# Substitutions in a nanobody against a Novosphingobium DUF3253 protein

The target is a DUF3253 domain-containing protein from Novosphingobium, and the sequence used here may be just one domain of it. The binder is a nanobody (VHH). Nothing here is measured in a lab: the structures and the effect of each substitution are all computed.

Target sequence: MKVDQRGARSEIVVDAELVNWMLVRDIDPFDHAKVRVRLAGQILKDRLGRFADRSWIITSPVRSRRHLIAAGAVVRTHGSTYRLLRRSDREDLELD

Starting nanobody: EVQLVESGGGLVQAGGSLRLSCVASGITISGDTMAWYRQPPGNERDWVATIYESLIFYADSVKGRFTVSRDNAKNTLYLQMNSLEPEDTATYYCWDGKGNIWGQGTLVTVSS

The predicted pose of the binder on its target:
């Protein structure tokens, strides 16, 4: 069964995959209640040919709900859509 | 016009050091994801290092030998390369992720 928050779409275009990914909490220095979440990870199969495989990248902020950020999930950022593979053994990061 | 211009390449003996510079114009690099890549003669472009704020990632082949830093006042990204080996011979490129902008490259040749 395909689960989509809108329920209408049958296909999602994935721009690239991320392996060894982790969350990066990007805290607004003027309002600590405003936290944006980004992903850091090694990119694979970049559809647009921008990056060599296994380059480390840091994405634009995630658009999706945080409860959907897990291995196997497809996550939309403001810039691209990523399939998440194995999560990093490293701790999630926080920027201030 | 947005530009990235690399410099500092040259011929160096194995075991030596070089510092590469990447000067940005037309864009402010503070807050951007930036990276160094290299292309060895006759080979594909390889990833070297990525920096975003305080986060820095290195390829395994350069860890402990190369250091990335950024001077926001000079709008410049640096790559300090120590303990150079012949296999580090390549054209080195700077990349800015905001605009997907590449520099022209600077050649590093490491002789034995």
């Amino acid at each position: 069964m395909k689960v989509d928050q809108r329920g209408a779409r049958s296909e999602i275009v994935v721009d690239a995959e991320l392996v060894n990914w982790m969350l990066v909490r990007d805290i607004d220095p003027f309002d600590h209640a405003k936290v944006r979440v980004r992903l850091a990870g090694q990119i694979l199969k970049d559809r647009l040919g921008r990056f060599a495989d296994r380059s480390w990248i840091i994405t634009s902020p995630v658009r999706s709900r945080r409860h959907l950020i897990a291995a196997g999930a497809v996550v939309r950022t403001h810039g691209s859509t990523y399939r998440l593979l194995r999560r990093s053994d490293r701790e999630d990061l926080e920027l201030d | 016009e947005v530009q990235l211009v690399e410099s500092g390449g040259g011929l160096v003996q194995a075991g030596g050091s070089l510092r590469l510079s990447c000067v940005a114009s037309g864009i402010t690099i503070s807050g951007d994801t930036m990276a160094w890549y290299r292309q060895p003669p006759g080979n594909e472009r390889d990833w070297v290092a990525t920096i975003y704020e305080s986060l820095i990632f290195y390829a395994d082949s350069v860890k402990g030998r190369f250091t990335v830093s950024r001077d926001n006042a000079k709008n410049t990204l640096y790559l300090q390369m120590n303990s150079l080996e012949p296999e580090d011979t390549a054209t080195y490129y700077c990349w800015d992720g905001k605009g997907n902008i590449w520099g022209q490259g600077t050649l590093v040749t490491v002789s034995s």

Numbering runs sequentially along each chain, with no antibody scheme. The site on the target combines strand residues (V24, R38, A40 and R54 through I58) with loop residues (R50 through A52, R90 and L93 through D96). The nanobody meets it with CDR2, part of CDR3 and two framework residues, Y37 and W47, which lie against target S55 and W56.

Each trial alters the best design so far, called the reference, and is compared with it. Substitutions are always in the binder.

## Trial 1: W95->Y

Binder W95, in CDR3, rests against target F51. Honestly, the W95->Y mutant looks like an improvement in predicted binding. Tyrosine keeps the same contact, so the contacts alone do not explain the gain, though a smaller ring may fit more easily. Y95 enters the reference.

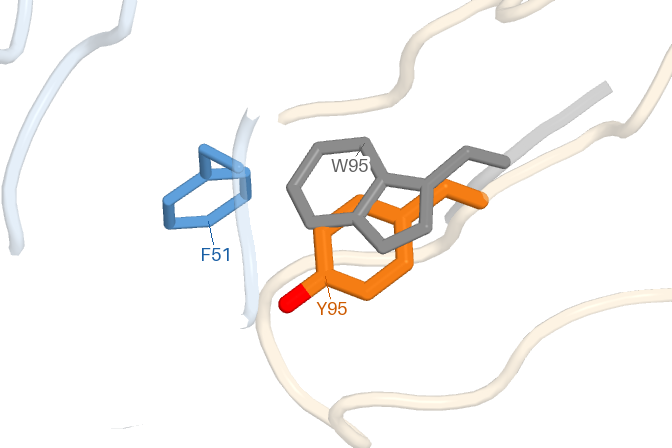
W95->Y beside target F51, with the old side chain gray, the new one orange and target residues blue. In every panel, a dashed line is a polar contact in that particular model; some don't hold up in repeat predictions, and the text doesn't count them.

## Trial 2: Y52->F

Binder Y52, in CDR2, hydrogen-bonds to target D26 and R38 and packs against R38, I58 and L95. The short version for Y52->F: binding is predicted to be far worse. The variant cannot be placed reliably on the target. Phenylalanine lacks only the hydroxyl, so this reference probably depends on the hydrogen bonds that group makes.

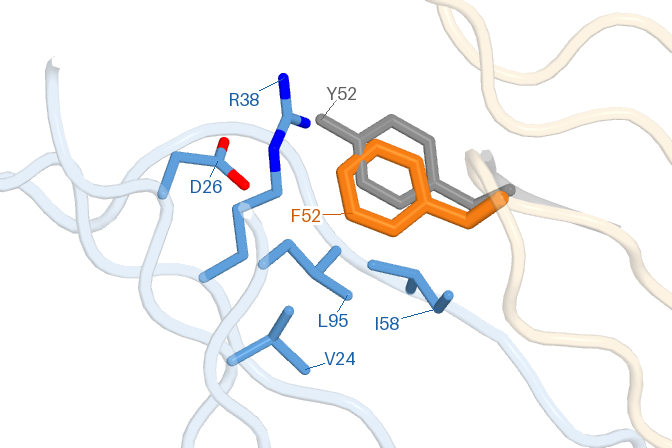
Y52->F with target V24, D26, R38, I58 and L95.

## Trial 3: Y52->F + L55->A + F57->M

Alongside Y52, with its bonds to target D26 and R38, two more CDR2 residues change. Binder L55 touches target V24, L93 and L95, and binder F57 covers target A40, W56 and I58. This trio on the target: probable severe impairment, with no trustworthy pose. Y52->F is already damaging alone, so the other two substitutions cannot be judged.

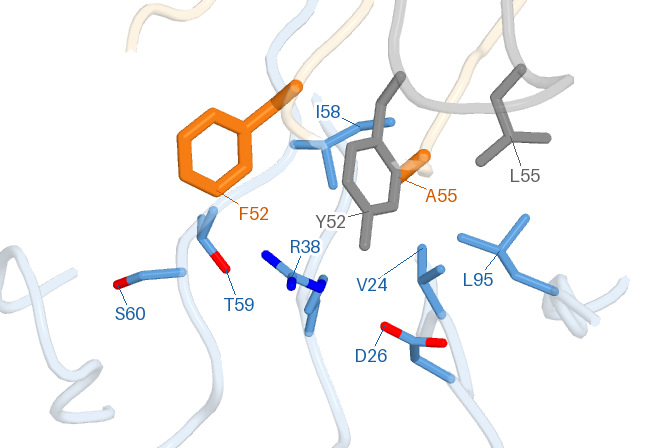
Y52->F + L55->A among target residues including V24, D26, R38, I58 and L95.

## Trial 4: Y52->L

Leucine replaces the binder tyrosine that links target D26 and R38 and lies against I58 and L95. Predicted affinity following Y52->L turns out much lower, and no convincing complex forms. Leucine is hydrophobic, but it probably cannot stand in for the hydroxyl and flat ring together.

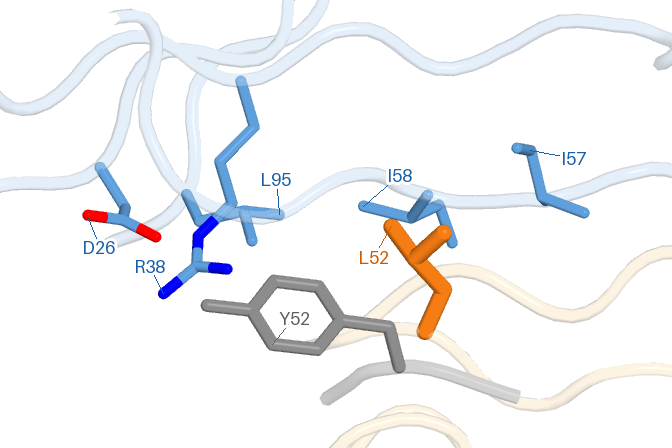
Y52->L overlaid on the reference pose, near target D26, R38, I57, I58 and L95.

## Trial 5: T33->S + L55->N + F57->P

Binder T33, in CDR1, hydrogen-bonds to the backbone of target I58. Binder L55 and F57 cover the hydrophobic surface around target V24, L93, W56 and I58. Honestly, this mutant looks like a large step backward in the prediction, which leaves its placement uncertain. Asparagine brings polarity to a greasy patch, while proline removes an aromatic ring and constrains the backbone. Either could hurt, but no substitution is isolated.

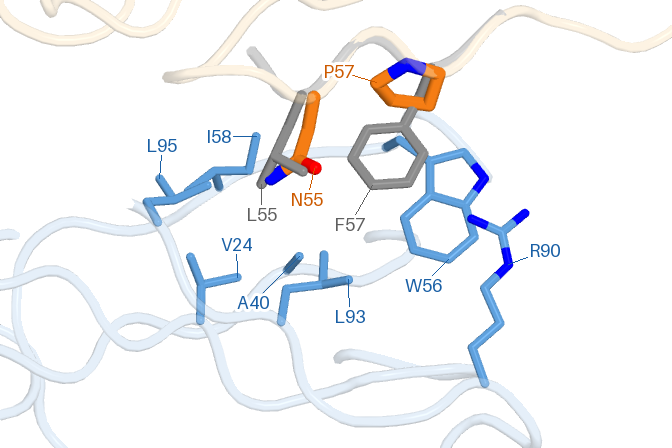
L55->N + F57->P overlaid on the reference pose, near target residues including V24, A40, W56, I58 and L93.

## Trial 6: T50->W

Binder T50, in CDR2, packs against target W56 and hydrogen-bonds to its backbone. The short version for T50->W: likely much worse binding. No dependable pose emerges. Tryptophan removes the threonine hydroxyl and is probably too bulky for a position so close to the target strand.

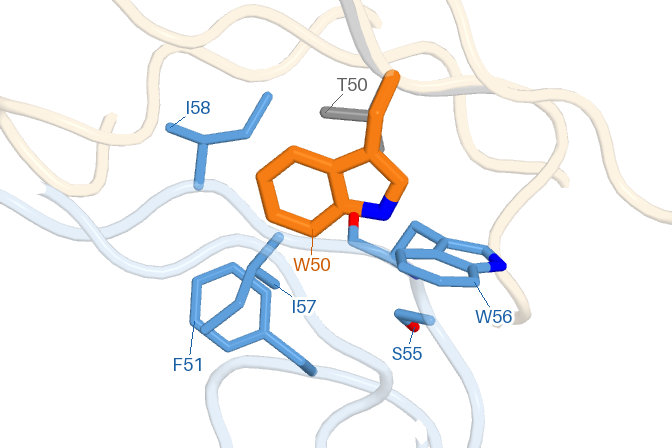
T50->W overlaid on the reference pose, near target F51 and S55 through I58.

## Trial 7: T33->M + Y52->F + G97->M

Binder T33 bonds to the target I58 backbone, Y52 bonds to target D26 and R38, and G97, in CDR3, makes no lasting contact. This combination on the target: probable improvement. All three substitutions enter the reference.

Binder M33 now packs against target F51, I57 and I58, and M97 also reaches F51. Binder F52 keeps the packing on target R38, I58 and L95 without the hydrogen bonds. The same Y52->F is very costly alone, so the added hydrophobic contact plausibly compensates, although the two methionines' shares cannot be separated. A substitution's effect can depend heavily on its company.

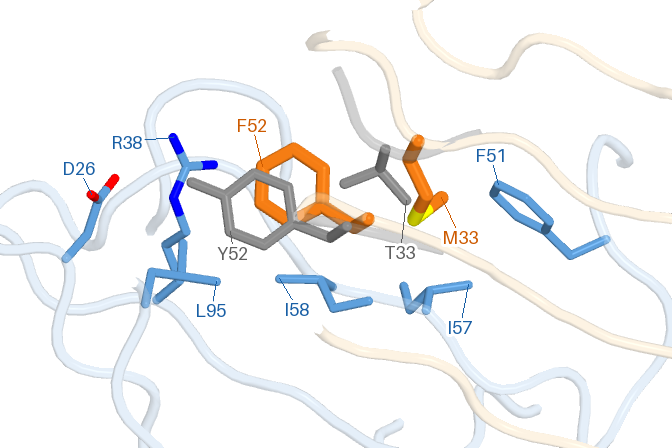
Y52->F + T33->M with target D26, R38, F51, I57, I58 and L95.

## Trial 8: F52->E

Binder F52 lies against target R38, I58 and L95. Computed affinity following F52->E turns out far lower. Glutamate forms a salt bridge with target R38 and still touches I58, but both it and binder E53 lose contact with target L95. The charge pair apparently cannot repay the loss of the ring's packing.

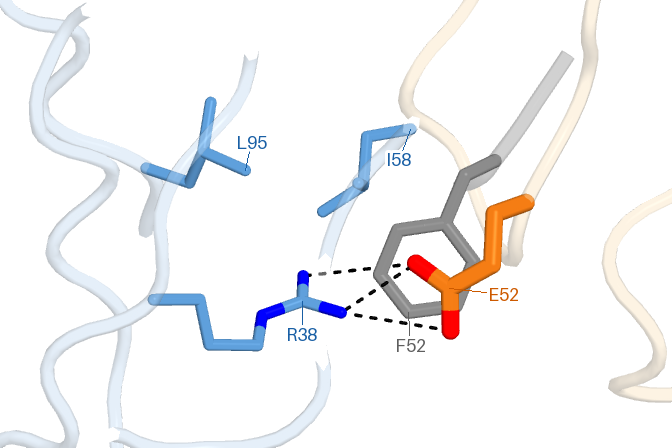
F52->E with target R38, I58 and L95.

## Trial 9: G99->N

Binder G99, in CDR3, has no consistent contact with the target. Honestly, the G99->N mutant looks like an improvement in modelled binding. Asparagine makes no consistent contact either, though binder F57 gains one with target L93. The effect may be indirect, perhaps through a less flexible loop, but the contacts do not establish a cause. N99 joins the reference.

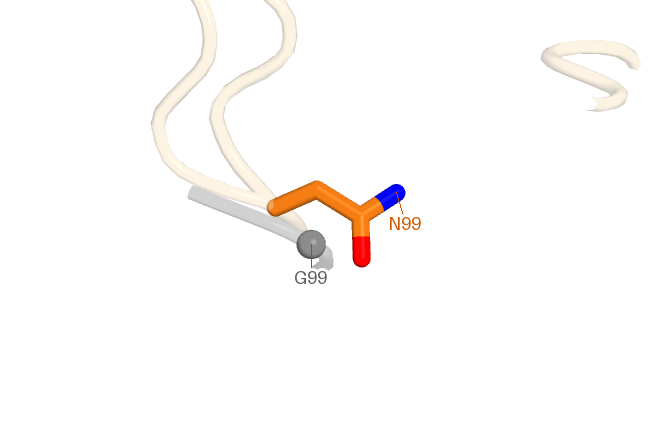
G99->N, with no target residue close enough to be drawn.

## Trial 10: S54->Q

Binder S54, in CDR2, hydrogen-bonds to the backbone of target D96, the last residue in the chain. The short version for S54->Q: likely no change in binding. Glutamine bonds to the target E94 backbone instead and touches L95 and D96. One polar contact seems to replace another, and the reference keeps serine.

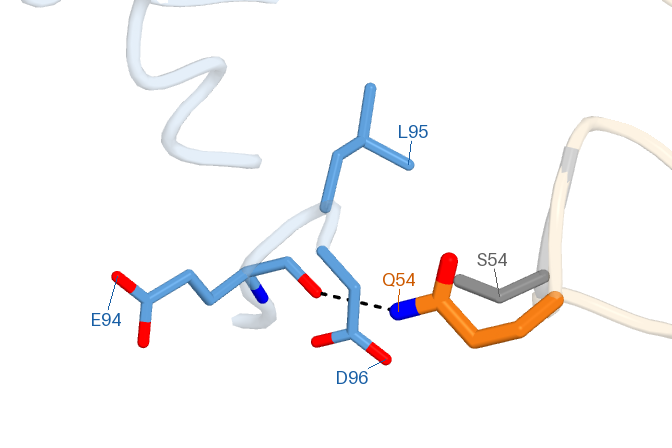
S54->Q with target E94, L95 and D96.

## Trial 11: L55->R

Binder L55 sits among target V24, L93 and L95. L55->R on the target: probable severe impairment. The prediction finds no credible pose. A long, charged side chain is probably a poor match for this cluster of aliphatic residues.

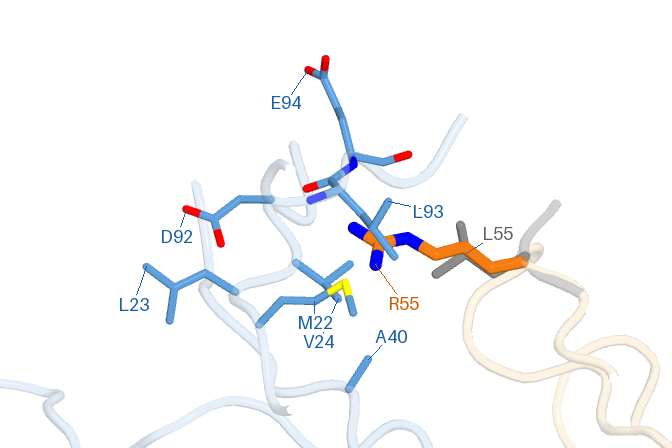
L55->R overlaid on the reference pose, near target residues including V24, A40, L93 and E94.

## Trial 12: F52->R

Arginine replaces the binder ring that packs against target R38, I58 and L95. Predicted affinity following F52->R turns out much lower. The nanobody shifts, leaving R52 only grazing target L93. Binder E53 loses target L95, binder L55 loses target V24, and binder Y95 loses a hydrogen bond it makes in the reference to the target R50 backbone. Repulsion from target R38 may compound the loss of the ring.

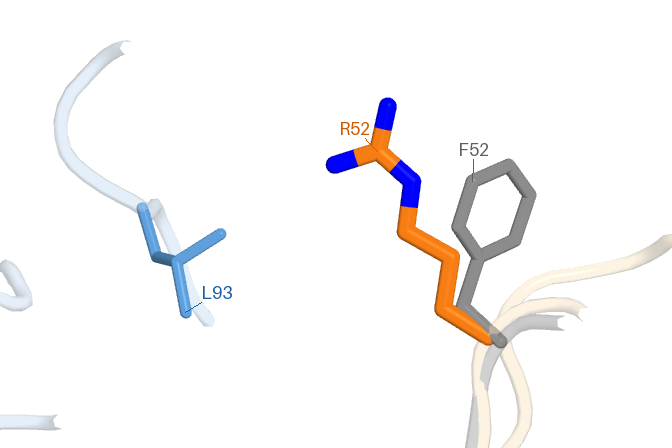
F52->R near target L93, with the reference overlaid on the variant's pose.

## Trial 13: D32->N + S54->Q + I56->T

Binder D32 in CDR1 and I56 in CDR2 make no regular target contact, while S54 bonds to the target D96 backbone. Honestly, this mutant looks like a step backward in predicted binding. N32 and T56 remain out of contact, Q54 bonds to and touches target D96, and binder M33 picks up target F51, a contact absent from the current reference. These contacts do not explain the decline. Since S54->Q is neutral alone, suspicion falls on the other two substitutions or on the combination.

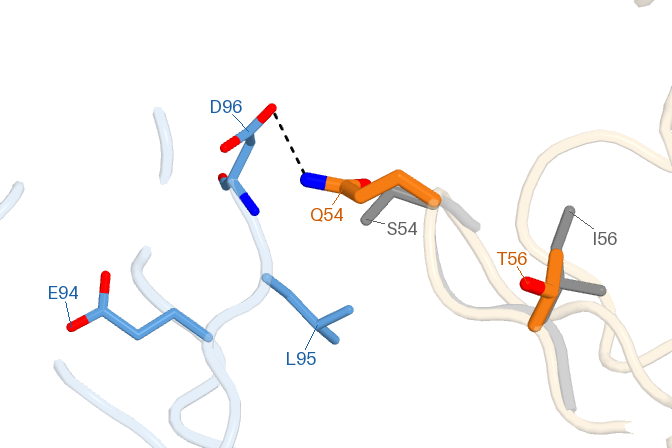
S54->Q + I56->T with target E94, L95 and D96.

## Trial 14: E53->D

Binder E53, in CDR2, packs against target L95. The short version for E53->D: likely worse binding. Aspartate only brushes target L95 and D96. It has the same charge but one fewer methylene, so it probably falls short of the leucine.

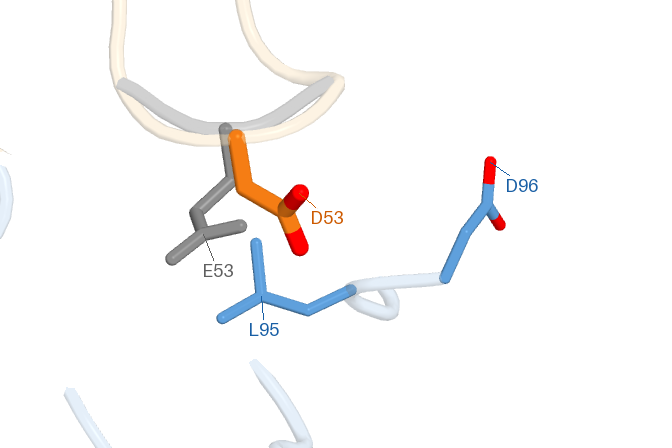
E53->D with target L95 and D96.

## Trial 15: M33->T + F52->Y + Y95->W

Three binder positions return to their starting residues. In the reference, M33 packs on target I57 and I58, F52 on target R38, I58 and L95, and Y95 touches target F51 and bonds to the R50 backbone. These reversions on the target: probable impairment.

T33 and Y52 recover their hydrogen bonds. W95 packs on target R50 and F51 without the backbone bond, and binder F57 loses target L93. The restored bonds apparently do not offset what is lost, though no single reversion can be blamed.

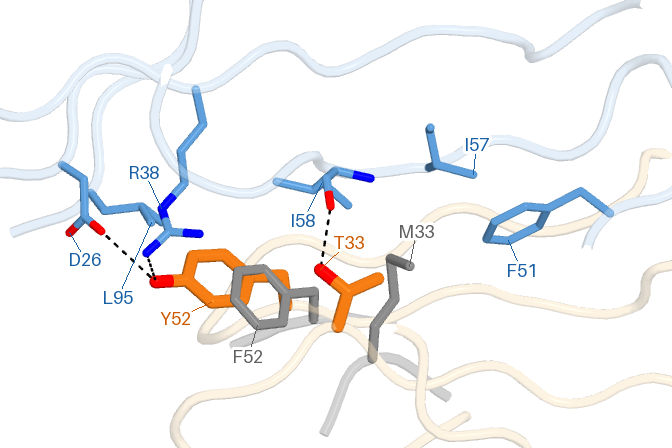
F52->Y + M33->T with target D26, R38, F51, I57, I58 and L95.

## Trial 16: E53->W

Tryptophan replaces the binder glutamate that leans on target L95. Computed affinity following E53->W turns out about the same. The ring keeps that contact and adds no other. Taken with the aspartate result, this suggests that reach matters more here than charge. The reference keeps E53.

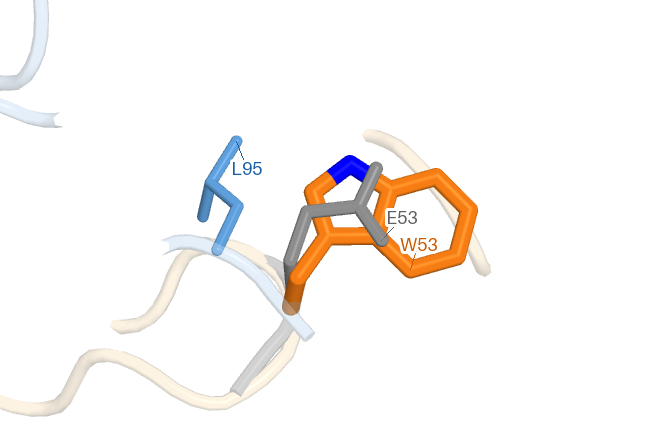
E53->W beside target L95.

## Trial 17: L55->D

Aspartate replaces the binder leucine nestled against target V24, L93 and L95. Honestly, the L55->D mutant looks like a major step backward in predicted binding, with no reliable placement on the target. Both charges fare badly here, which suggests that the patch needs a hydrophobic partner.

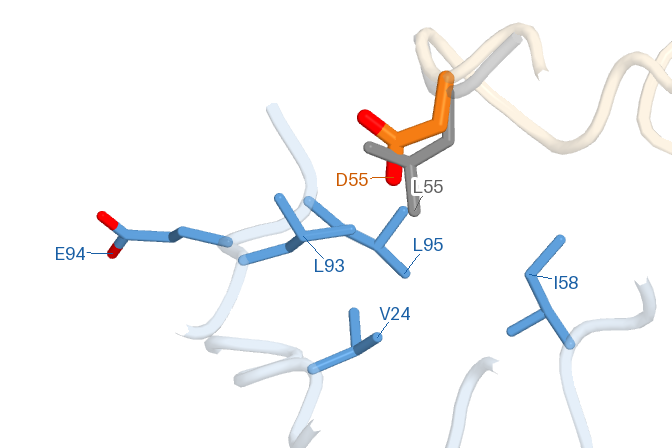
L55->D overlaid on the reference pose, near target V24, I58, L93, E94 and L95.

## The final design

The best design is the reference from trial 9, carrying T33->M + Y52->F + W95->Y + G97->M + G99->N. It is predicted to bind far better than the start, and its modelled interface is a confident one.

Final nanobody: EVQLVESGGGLVQAGGSLRLSCVASGITISGDMMAWYRQPPGNERDWVATIFESLIFYADSVKGRFTVSRDNAKNTLYLQMNSLEPEDTATYYCYDMKNNIWGQGTLVTVSS

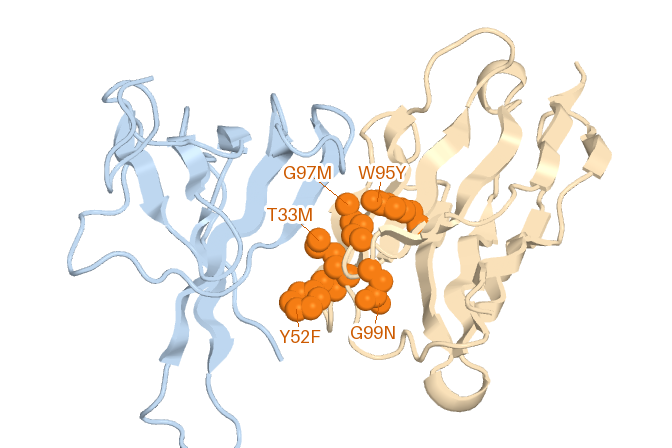
The whole final complex, with the target pale blue, the binder pale orange and the side chains that differ from the start as orange spheres.

## What this target wants from a binder

The predictions favor a largely hydrophobic CDR2 face. Binder position 52 needs an aromatic ring against target R38, I58 and L95, with phenylalanine succeeding only alongside M33 and M97. Leucine suits position 55, against target V24, L93 and L95. Binder F57 covers target A40, W56, I58 and L93, though it is never changed alone.

Along the target strand, the favored design keeps a small threonine at binder position 50, bonded to the W56 backbone, together with the untested framework contacts of Y37 and W47. Nearby, the predictions favor binder Y95 and M97 against target F51, M33 against target I57 and I58, and asparagine at 99 despite its lack of direct contact. Binder position 53 accepts glutamate or tryptophan, both long enough to reach target L95, and position 54 accepts serine or glutamine.

The predictions argue against charge at binder positions 52 and 55, even when a salt bridge forms, and against leucine at 52, tryptophan at 50 and a shorter side chain at 53.